The target was arsenate reductase from Pseudomonadota: MTTTMQIRFWWKPGCATNTRQIRLLKDAGCEVTVLDLLTEPWTPARLAGFLARKPVAEWFNPAAPAVKSGAVVPAAFSPEAALERLVAEPILIRRPLIEIGHARCSGFAPDWLAAQGVALAPEAPVPEGCSHGDAPAAFCPPPAVASPS

The starting minibinder was: GDAEEIRRNERDIREWREDMEEKGRGGREDRKKRRLAEEIMREFERVARAYDRAVAAGASAEVRRELRDTARAYFIAAKVVYMRFQRRLRAREQ

Modelled complex:
């Protein structure tokens, strides 16, 4: 019998980078449940578990318009202020948030994934980033529907 | 050390939750904040006990650090909830 790795992946719908990351996980044999980062009813407790072990500035999505314009300066936040702001404005959260069993991570980190037992297939780098910042991509295909049932 | 930090943070969360119970009104927002604080306390206690078990079992420093960092994350979350309560309390007094 083969135990399939179960992954919960919070994405911004339409993000090309998140779409590619989901494909890499599925190609590695994982069952991926895709969840909407922007509509998730975050609480401080639920979000904090993903942000552990990272500096506060790395909790923020650098592509978010408010971060790019300088209206939000991640380095200026205390951890408490950052967590409160991210719960209130999920668009600012660094993507993706990933959960495997009890382990949680912000960002798509191959070393962390390998530590969880997920070995990604090697691929040539493709220029990445949601070119829209947080605007939808016109032709990003939706990821495959998760198999929850 | 880390065990003492975890115990101190547990005491702080408990005191904050009690303060919210003593000073909160019966309104929906105060009940919501109290429920969030209770959820965070449960998660913190679970991690704190897992830390104690890891120490007793001779777990690696890496495993212990991961549990400590997770407890710190829940402490931050509890502090956020308490800070929001304090701001609401001050607004009512003005």
């Amino acid at each position: 019998m083969t135990t399939t790795m179960q992954i919960r992946f919070w994405w911004k719908p339409g993000c090309a980078t998140n779409t590619r990351q989901i494909r890499l996980l599925k190609d590695a044999g994982c069952e991926v449940t895709v969840l909407d980062l922007l509509t998730e009813p975050w609480t401080p407790a639920r979000l904090a578990g993903f942000l552990a072990r990272k500096p506060v500035a790395e909790w923020f999505n650098p592509a978010a318009p408010a971060v790019k314009s300088g209206a939000v300066v991640p380095a200026a936040f205390s951890p408490e202020a950052a967590l409160e702001r991210l719960v209130a404005e999920p668009i600012l959260i660094r993507r993706p948030l990933i959960e495997i069993g009890h382990a949680r991570c912000s960002g798509f980190a191959p070393d962390w994934l390998a530590a969880q037992g997920v070995a990604l297939a090697p691929e040539a780098p493709v220029p990445e980033g949601c070119s829209h910042g947080d605007a939808p991509a016109a032709f990003c295909p939706p990821p495959a529907v998760a198999s929850p049932s | 050390g880390d065990a003492e930090e975890i115990r101190r943070n547990e005491r702080d969360i408990r005191e904050w939750r009690e303060d919210m119970e003593e000073k909160g009104r019966g309104g929906r927002e105060d009940r919501k904040k109290r429920r969030l604080a209770e959820e965070i306390m449960r998660e913190f206690e679970r991690v704190a006990r897992a830390y104690d078990r890891a120490v007793a079992a001779g777990a690696s420093a890496e495993v212990r650090r991961e549990l400590r960092d997770t407890a710190r994350a829940y402490f931050i979350a509890a502090k956020v909830v308490y800070m929001r309560f304090q701001r609401r309390l001050r607004a009512r007094e003005q």

All structures and binding effects described here came from computational prediction, not laboratory measurement.

## Mutant 1: position 84

The arginine 84 to histidine mutant, set against the starting design, was predicted to be an equivalent binder. On the binder's third helix, arginine had only grazed the target's Pro44 and Glu84. Histidine packed against Glu84 and hydrogen-bonded to it, but binder Asp69 lost contact with target Arg53. The starting sequence remained the working design.

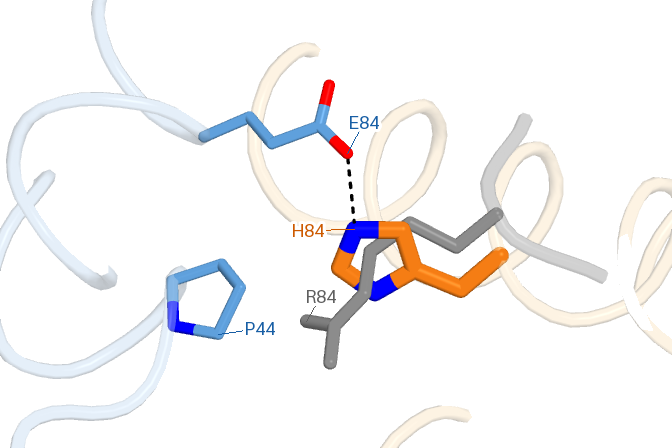
Arginine 84 (gray) to histidine (orange), with the target's Pro44 and Glu84 in blue. These views use one predicted model apiece and draw its polar contacts as dashes; the text goes by what most predictions agree on, which may be fewer bonds.

## Mutant 2: position 70

For threonine 70 to aspartate, predicted binding was up. Threonine, also on the third helix, had made no lasting target contact. Aspartate lay against the target's Arg53 and formed a salt bridge, a pairing of opposite charges that plausibly helped. Binder Tyr74 also gained contact with target Gly49. The change was kept.

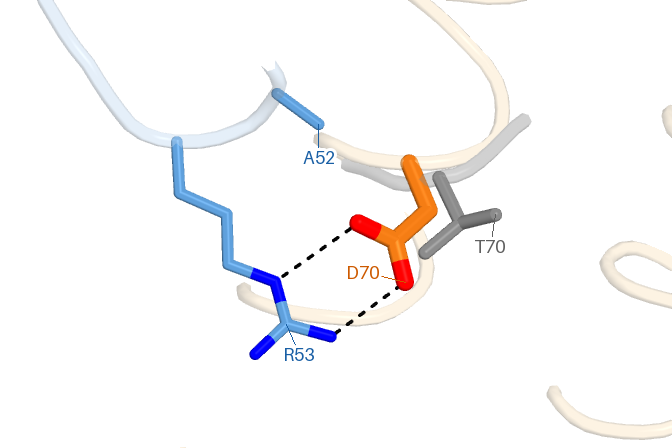
Threonine 70 to aspartate, beside target Ala52 and Arg53.

## Mutant 3: position 70

With aspartate 70 to glycine, binding was expected to be far weaker than the working design's. The binder could no longer be placed reliably on the target. Glycine removed the side chain that had paired with target Arg53, and its flexibility may also have destabilized the helix. Asp70 stayed.

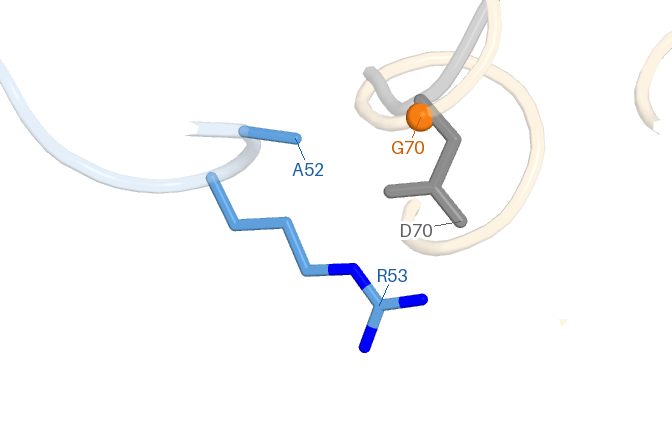
Aspartate 70 to glycine, overlaid on the earlier pose, with target Ala52 and Arg53.

## Mutant 4: position 66

As for glutamate 66 to asparagine, the binder ended up with better predicted binding. This third-helix position gave up its salt bridge to target Arg53 but still rested against it. With binder Asp70 already pairing with that arginine, another negative charge nearby may have been surplus. Asn66 joined the working design.

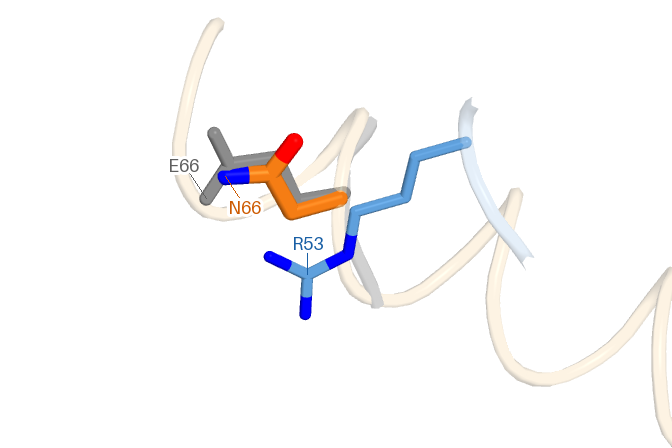
Glutamate 66 to asparagine, beside target Arg53.

## Mutant 5: position 79

The computed outcome of lysine 79 to tyrosine was a large loss of binding. From the third helix, lysine had packed against the target's Glu80 and formed a salt bridge with it. Tyrosine left the binder without a dependable docking position, perhaps because a bulky, neutral ring could not replace that positive charge. Lys79 stayed.

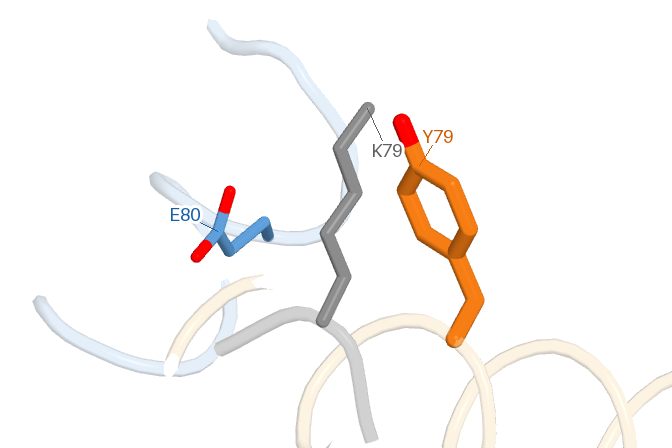
Lysine 79 to tyrosine, near target Glu80.

## Mutant 6: position 69

The verdict on aspartate 69 to glutamine was essentially unchanged predicted binding. Both side chains leaned from the third helix onto target Arg53, suggesting that this contact did not need a negative charge. The change was not adopted.

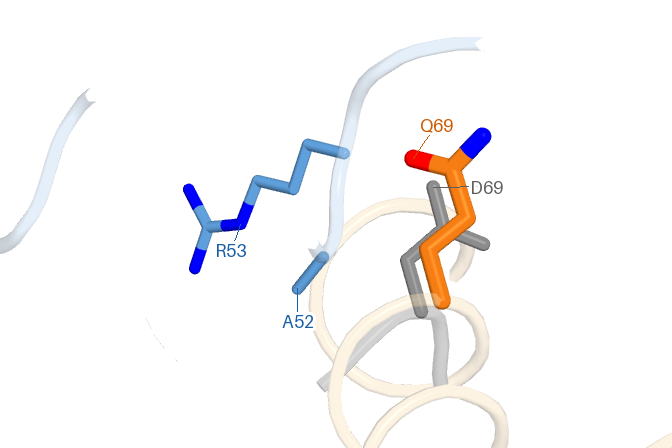
Aspartate 69 to glutamine, with target Ala52 and Arg53.

## Mutant 7: position 84

The arginine 84 to glutamine mutant was modelled as a stronger binder than the working design, and was carried forward. Arginine had by now been resting against the target's Glu84, whereas glutamine's amide hydrogen-bonded to it. Histidine had also made such a bond without a benefit, so glutamine's shape or the intervening changes may have mattered too.

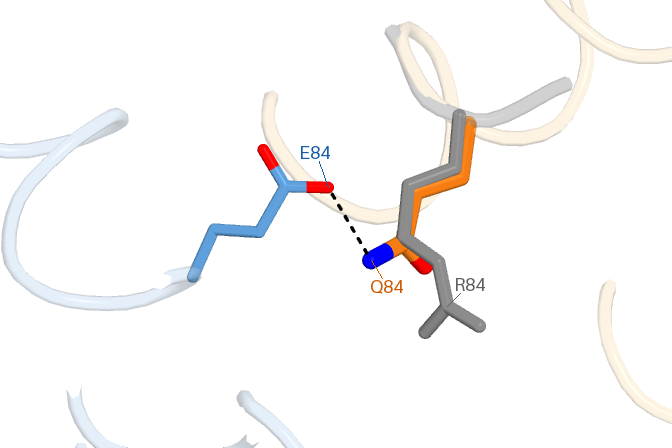
Arginine 84 to glutamine, beside target Glu84.

## Mutant 8: position 74

For tyrosine 74 to isoleucine, predicted binding was sharply down. Tyrosine, on the third helix, had only brushed the target's Ala45, Gly49 and Arg104, and isoleucine held no consistent contact. Binder Ala77 picked up target Ala45, while binder Val81 lost target Pro44. The long aromatic side chain apparently mattered more than its light contacts suggested, and it was retained.

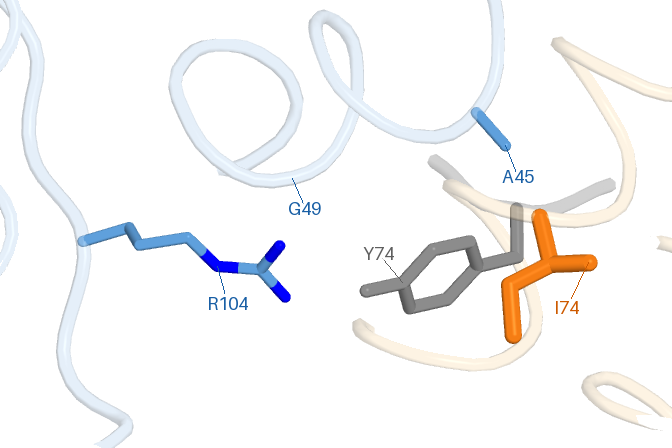
Tyrosine 74 to isoleucine, with target Ala45, Gly49 and Arg104.

## Mutant 9: position 80

With valine 80 to tyrosine, binding was expected to be much weaker than the working design's. This third-helix valine had nestled among the target's Pro44, Glu80, Leu83 and Glu84. No convincing bound arrangement emerged with tyrosine, probably because its ring was too large for the space. Val80 stayed.

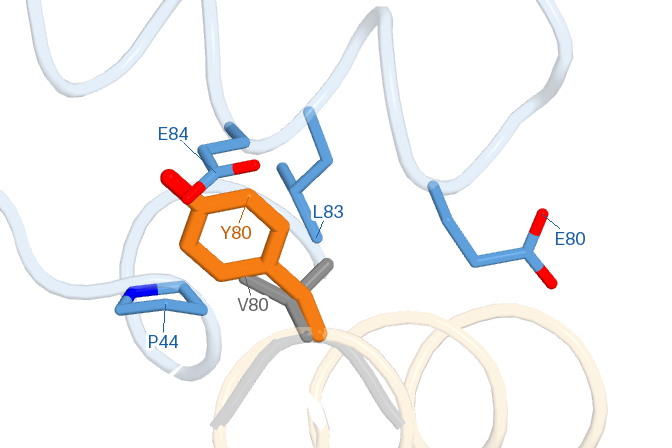
Valine 80 to tyrosine, overlaid on the earlier pose, with target Pro44, Glu80, Leu83 and Glu84.

## Mutant 10: position 40

As for isoleucine 40 to alanine, the binder ended up binding better in the prediction. Isoleucine, on the second helix, had pressed against target Ala45, which alanine hardly reached. However, binder Glu39 now met target Thr43 and Ala45 and hydrogen-bonded to Thr43, while binder Val80 lost target Pro44. The smaller side chain may have let its neighbor settle closer. Ala40 was kept.

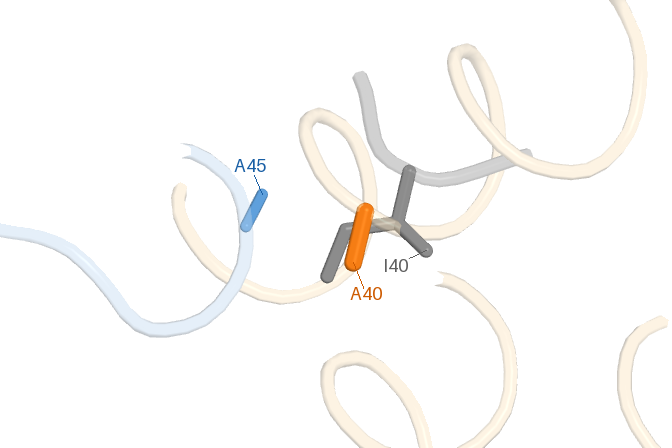
Isoleucine 40 to alanine, near target Ala45.

## Mutant 11: position 70

The predicted outcome of returning aspartate 70 to threonine was no real change in binding. A hydrogen bond to target Arg53 replaced the salt bridge. Threonine had lacked that bond in the starting design, which may explain why it now matched aspartate. The working design retained Asp70.

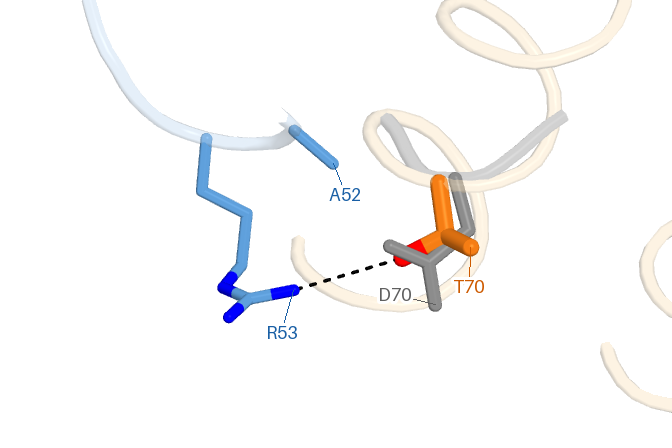
Aspartate 70 to threonine, beside target Ala52 and Arg53.

## Mutant 12: position 77

The verdict on alanine 77 to isoleucine was greatly reduced predicted binding. Alanine, on the third helix, had sat against target Pro44 and Ala45; isoleucine met Ala45 and Ala48, and the binder shifted. Binder Asn66 gained a hydrogen bond to target Arg53, but binder Leu36 and Glu39 both let go of target Thr43. The extra bulk seemingly pried that edge away. Ala77 stayed.

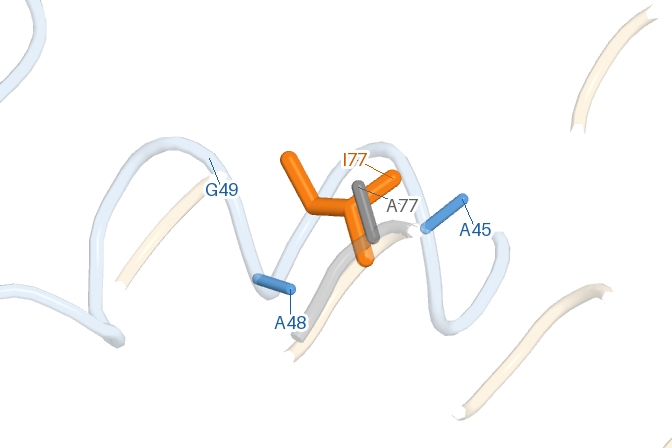
Alanine 77 to isoleucine, with the old binder overlaid on the new pose, near target Ala45, Ala48 and Gly49.

## Mutant 13: position 83

The methionine 83 to tyrosine mutant was predicted to bind about as well as the working design. Methionine, on the third helix, had lain against target Glu80, while tyrosine found no regular partner, so that contact probably contributed little. The change was set aside.

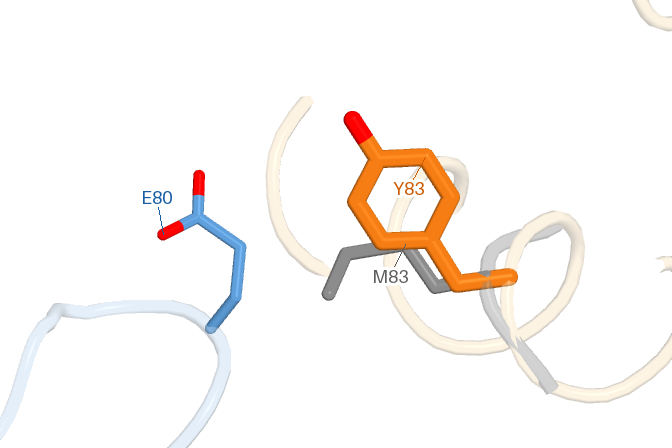
Methionine 83 to tyrosine, near target Glu80.

## Mutant 14: position 39

For glutamate 39 to glutamine, computed binding was flat. Glutamine preserved the hydrogen bond to target Thr43 and the contact with Ala45, neither of which required a charge. Packing against Thr43 dropped away, as did that of binder Gln84 against target Glu84. Glu39 stayed.

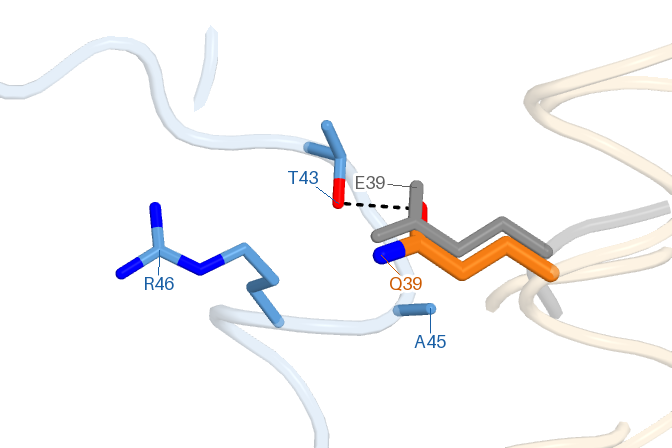
Glutamate 39 to glutamine, with target Thr43, Ala45 and Arg46.

## Mutant 15: position 39

With glutamate 39 to aspartate, binding was expected to be on par with the working design's. The shorter side chain lost its hold on target Thr43 and only skimmed Ala45, which binder Tyr74 and Ala77 also stopped contacting. The contacts did not explain why this cost so little. Glu39 was again retained.

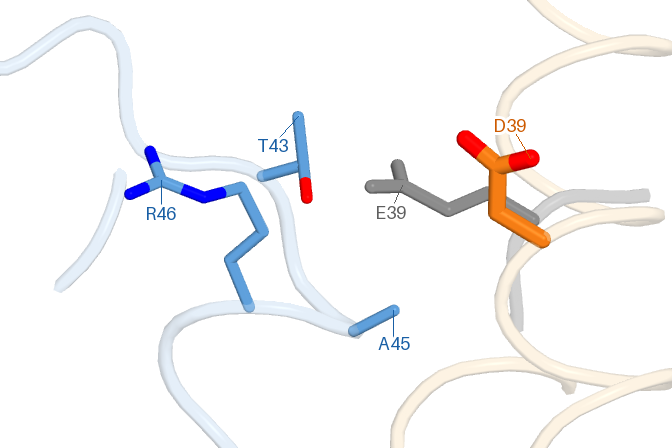
Glutamate 39 to aspartate, with target Thr43, Ala45 and Arg46.

## Mutant 16: position 69

As for aspartate 69 to glutamate, modelled binding ended up about where it had been. The longer acid still rested on target Arg53, so extra reach seemed to offer nothing, and binder Gln84 stopped packing against target Glu84. Asp69 stayed.

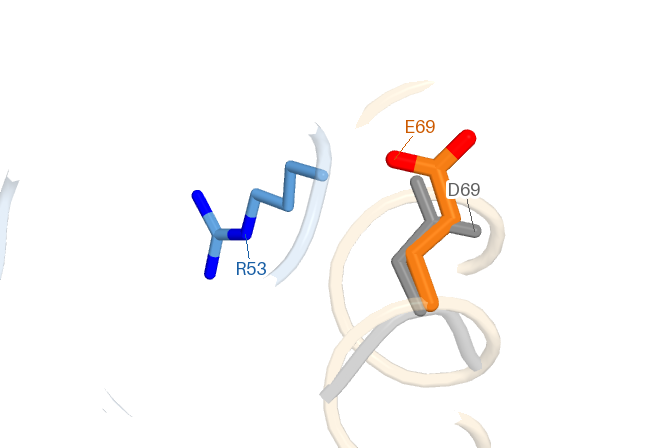
Aspartate 69 to glutamate, beside target Arg53.

## Mutant 17: position 69

The outcome of aspartate 69 to asparagine was no real change in predicted binding. Aspartate's packing against target Arg53 gave way to glancing contact with Ala52 and Arg53, and binder Gln84 again lost its packing against target Glu84. The position appeared tolerant, and the change was not kept.

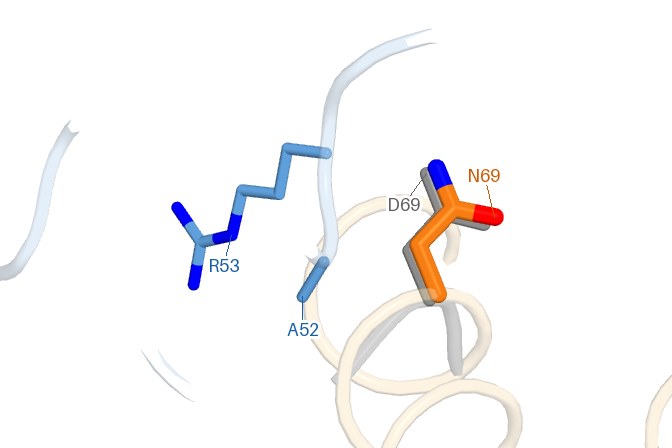
Aspartate 69 to asparagine, with target Ala52 and Arg53.

## Mutant 18: position 83

The computed verdict on methionine 83 to valine was roughly unchanged binding. Valine gave up methionine's contact with target Glu80, and binder Gln84 no longer packed against target Glu84. As with tyrosine, the methionine contact looked dispensable. Met83 stayed.

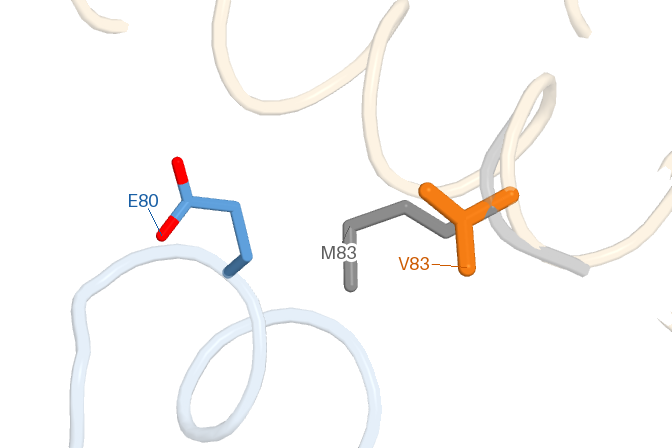
Methionine 83 to valine, near target Glu80.

## What the predictions favored

The best design combined isoleucine 40 to alanine, glutamate 66 to asparagine, threonine 70 to aspartate and arginine 84 to glutamine. It was predicted to bind far better than the starting design, through a confidently modelled interface.

Its sequence was: GDAEEIRRNERDIREWREDMEEKGRGGREDRKKRRLAEEAMREFERVARAYDRAVAAGASAEVRRNLRDDARAYFIAAKVVYMQFQRRLRAREQ

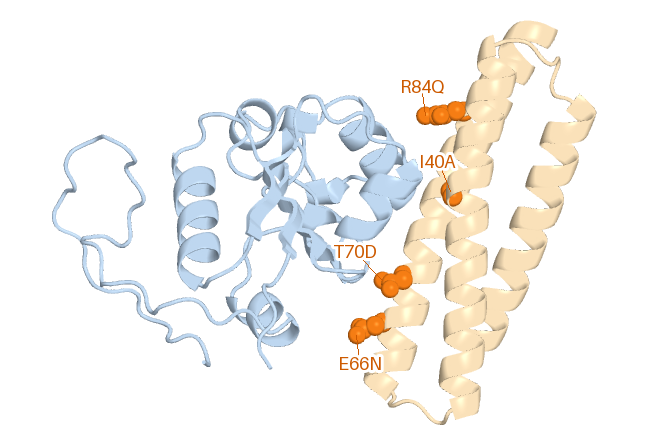
The final complex, with the target pale blue, the binder pale orange and the changed side chains as orange spheres.

The binder's third helix carried most of the interface. The predictions favored compact, nonpolar side chains at its center: Ala77 against target Pro44 and Ala45, and Val80 against target Glu80, Leu83 and Glu84. Binder Ala73, Ile76 and Val81 added packing but were never varied. Tyrosine was preferred at 74, where it ultimately hydrogen-bonded to target Arg104.

Around that center, the predictions favored polar partners for the target's charges. Target Glu80 paired with Lys79, and target Glu84 with Gln84 and the untested Arg87. Target Arg53 was best served by neutral Asn66 and a salt bridge or hydrogen bond from position 70. On the second helix, a small residue suited position 40.

Binder positions 39, 69 and 83 tolerated every substitution tried. The changes to avoid, according to the predictions, were added bulk at 77 or 80, glycine at 70, isoleucine at 74 and tyrosine in place of the positive charge at 79.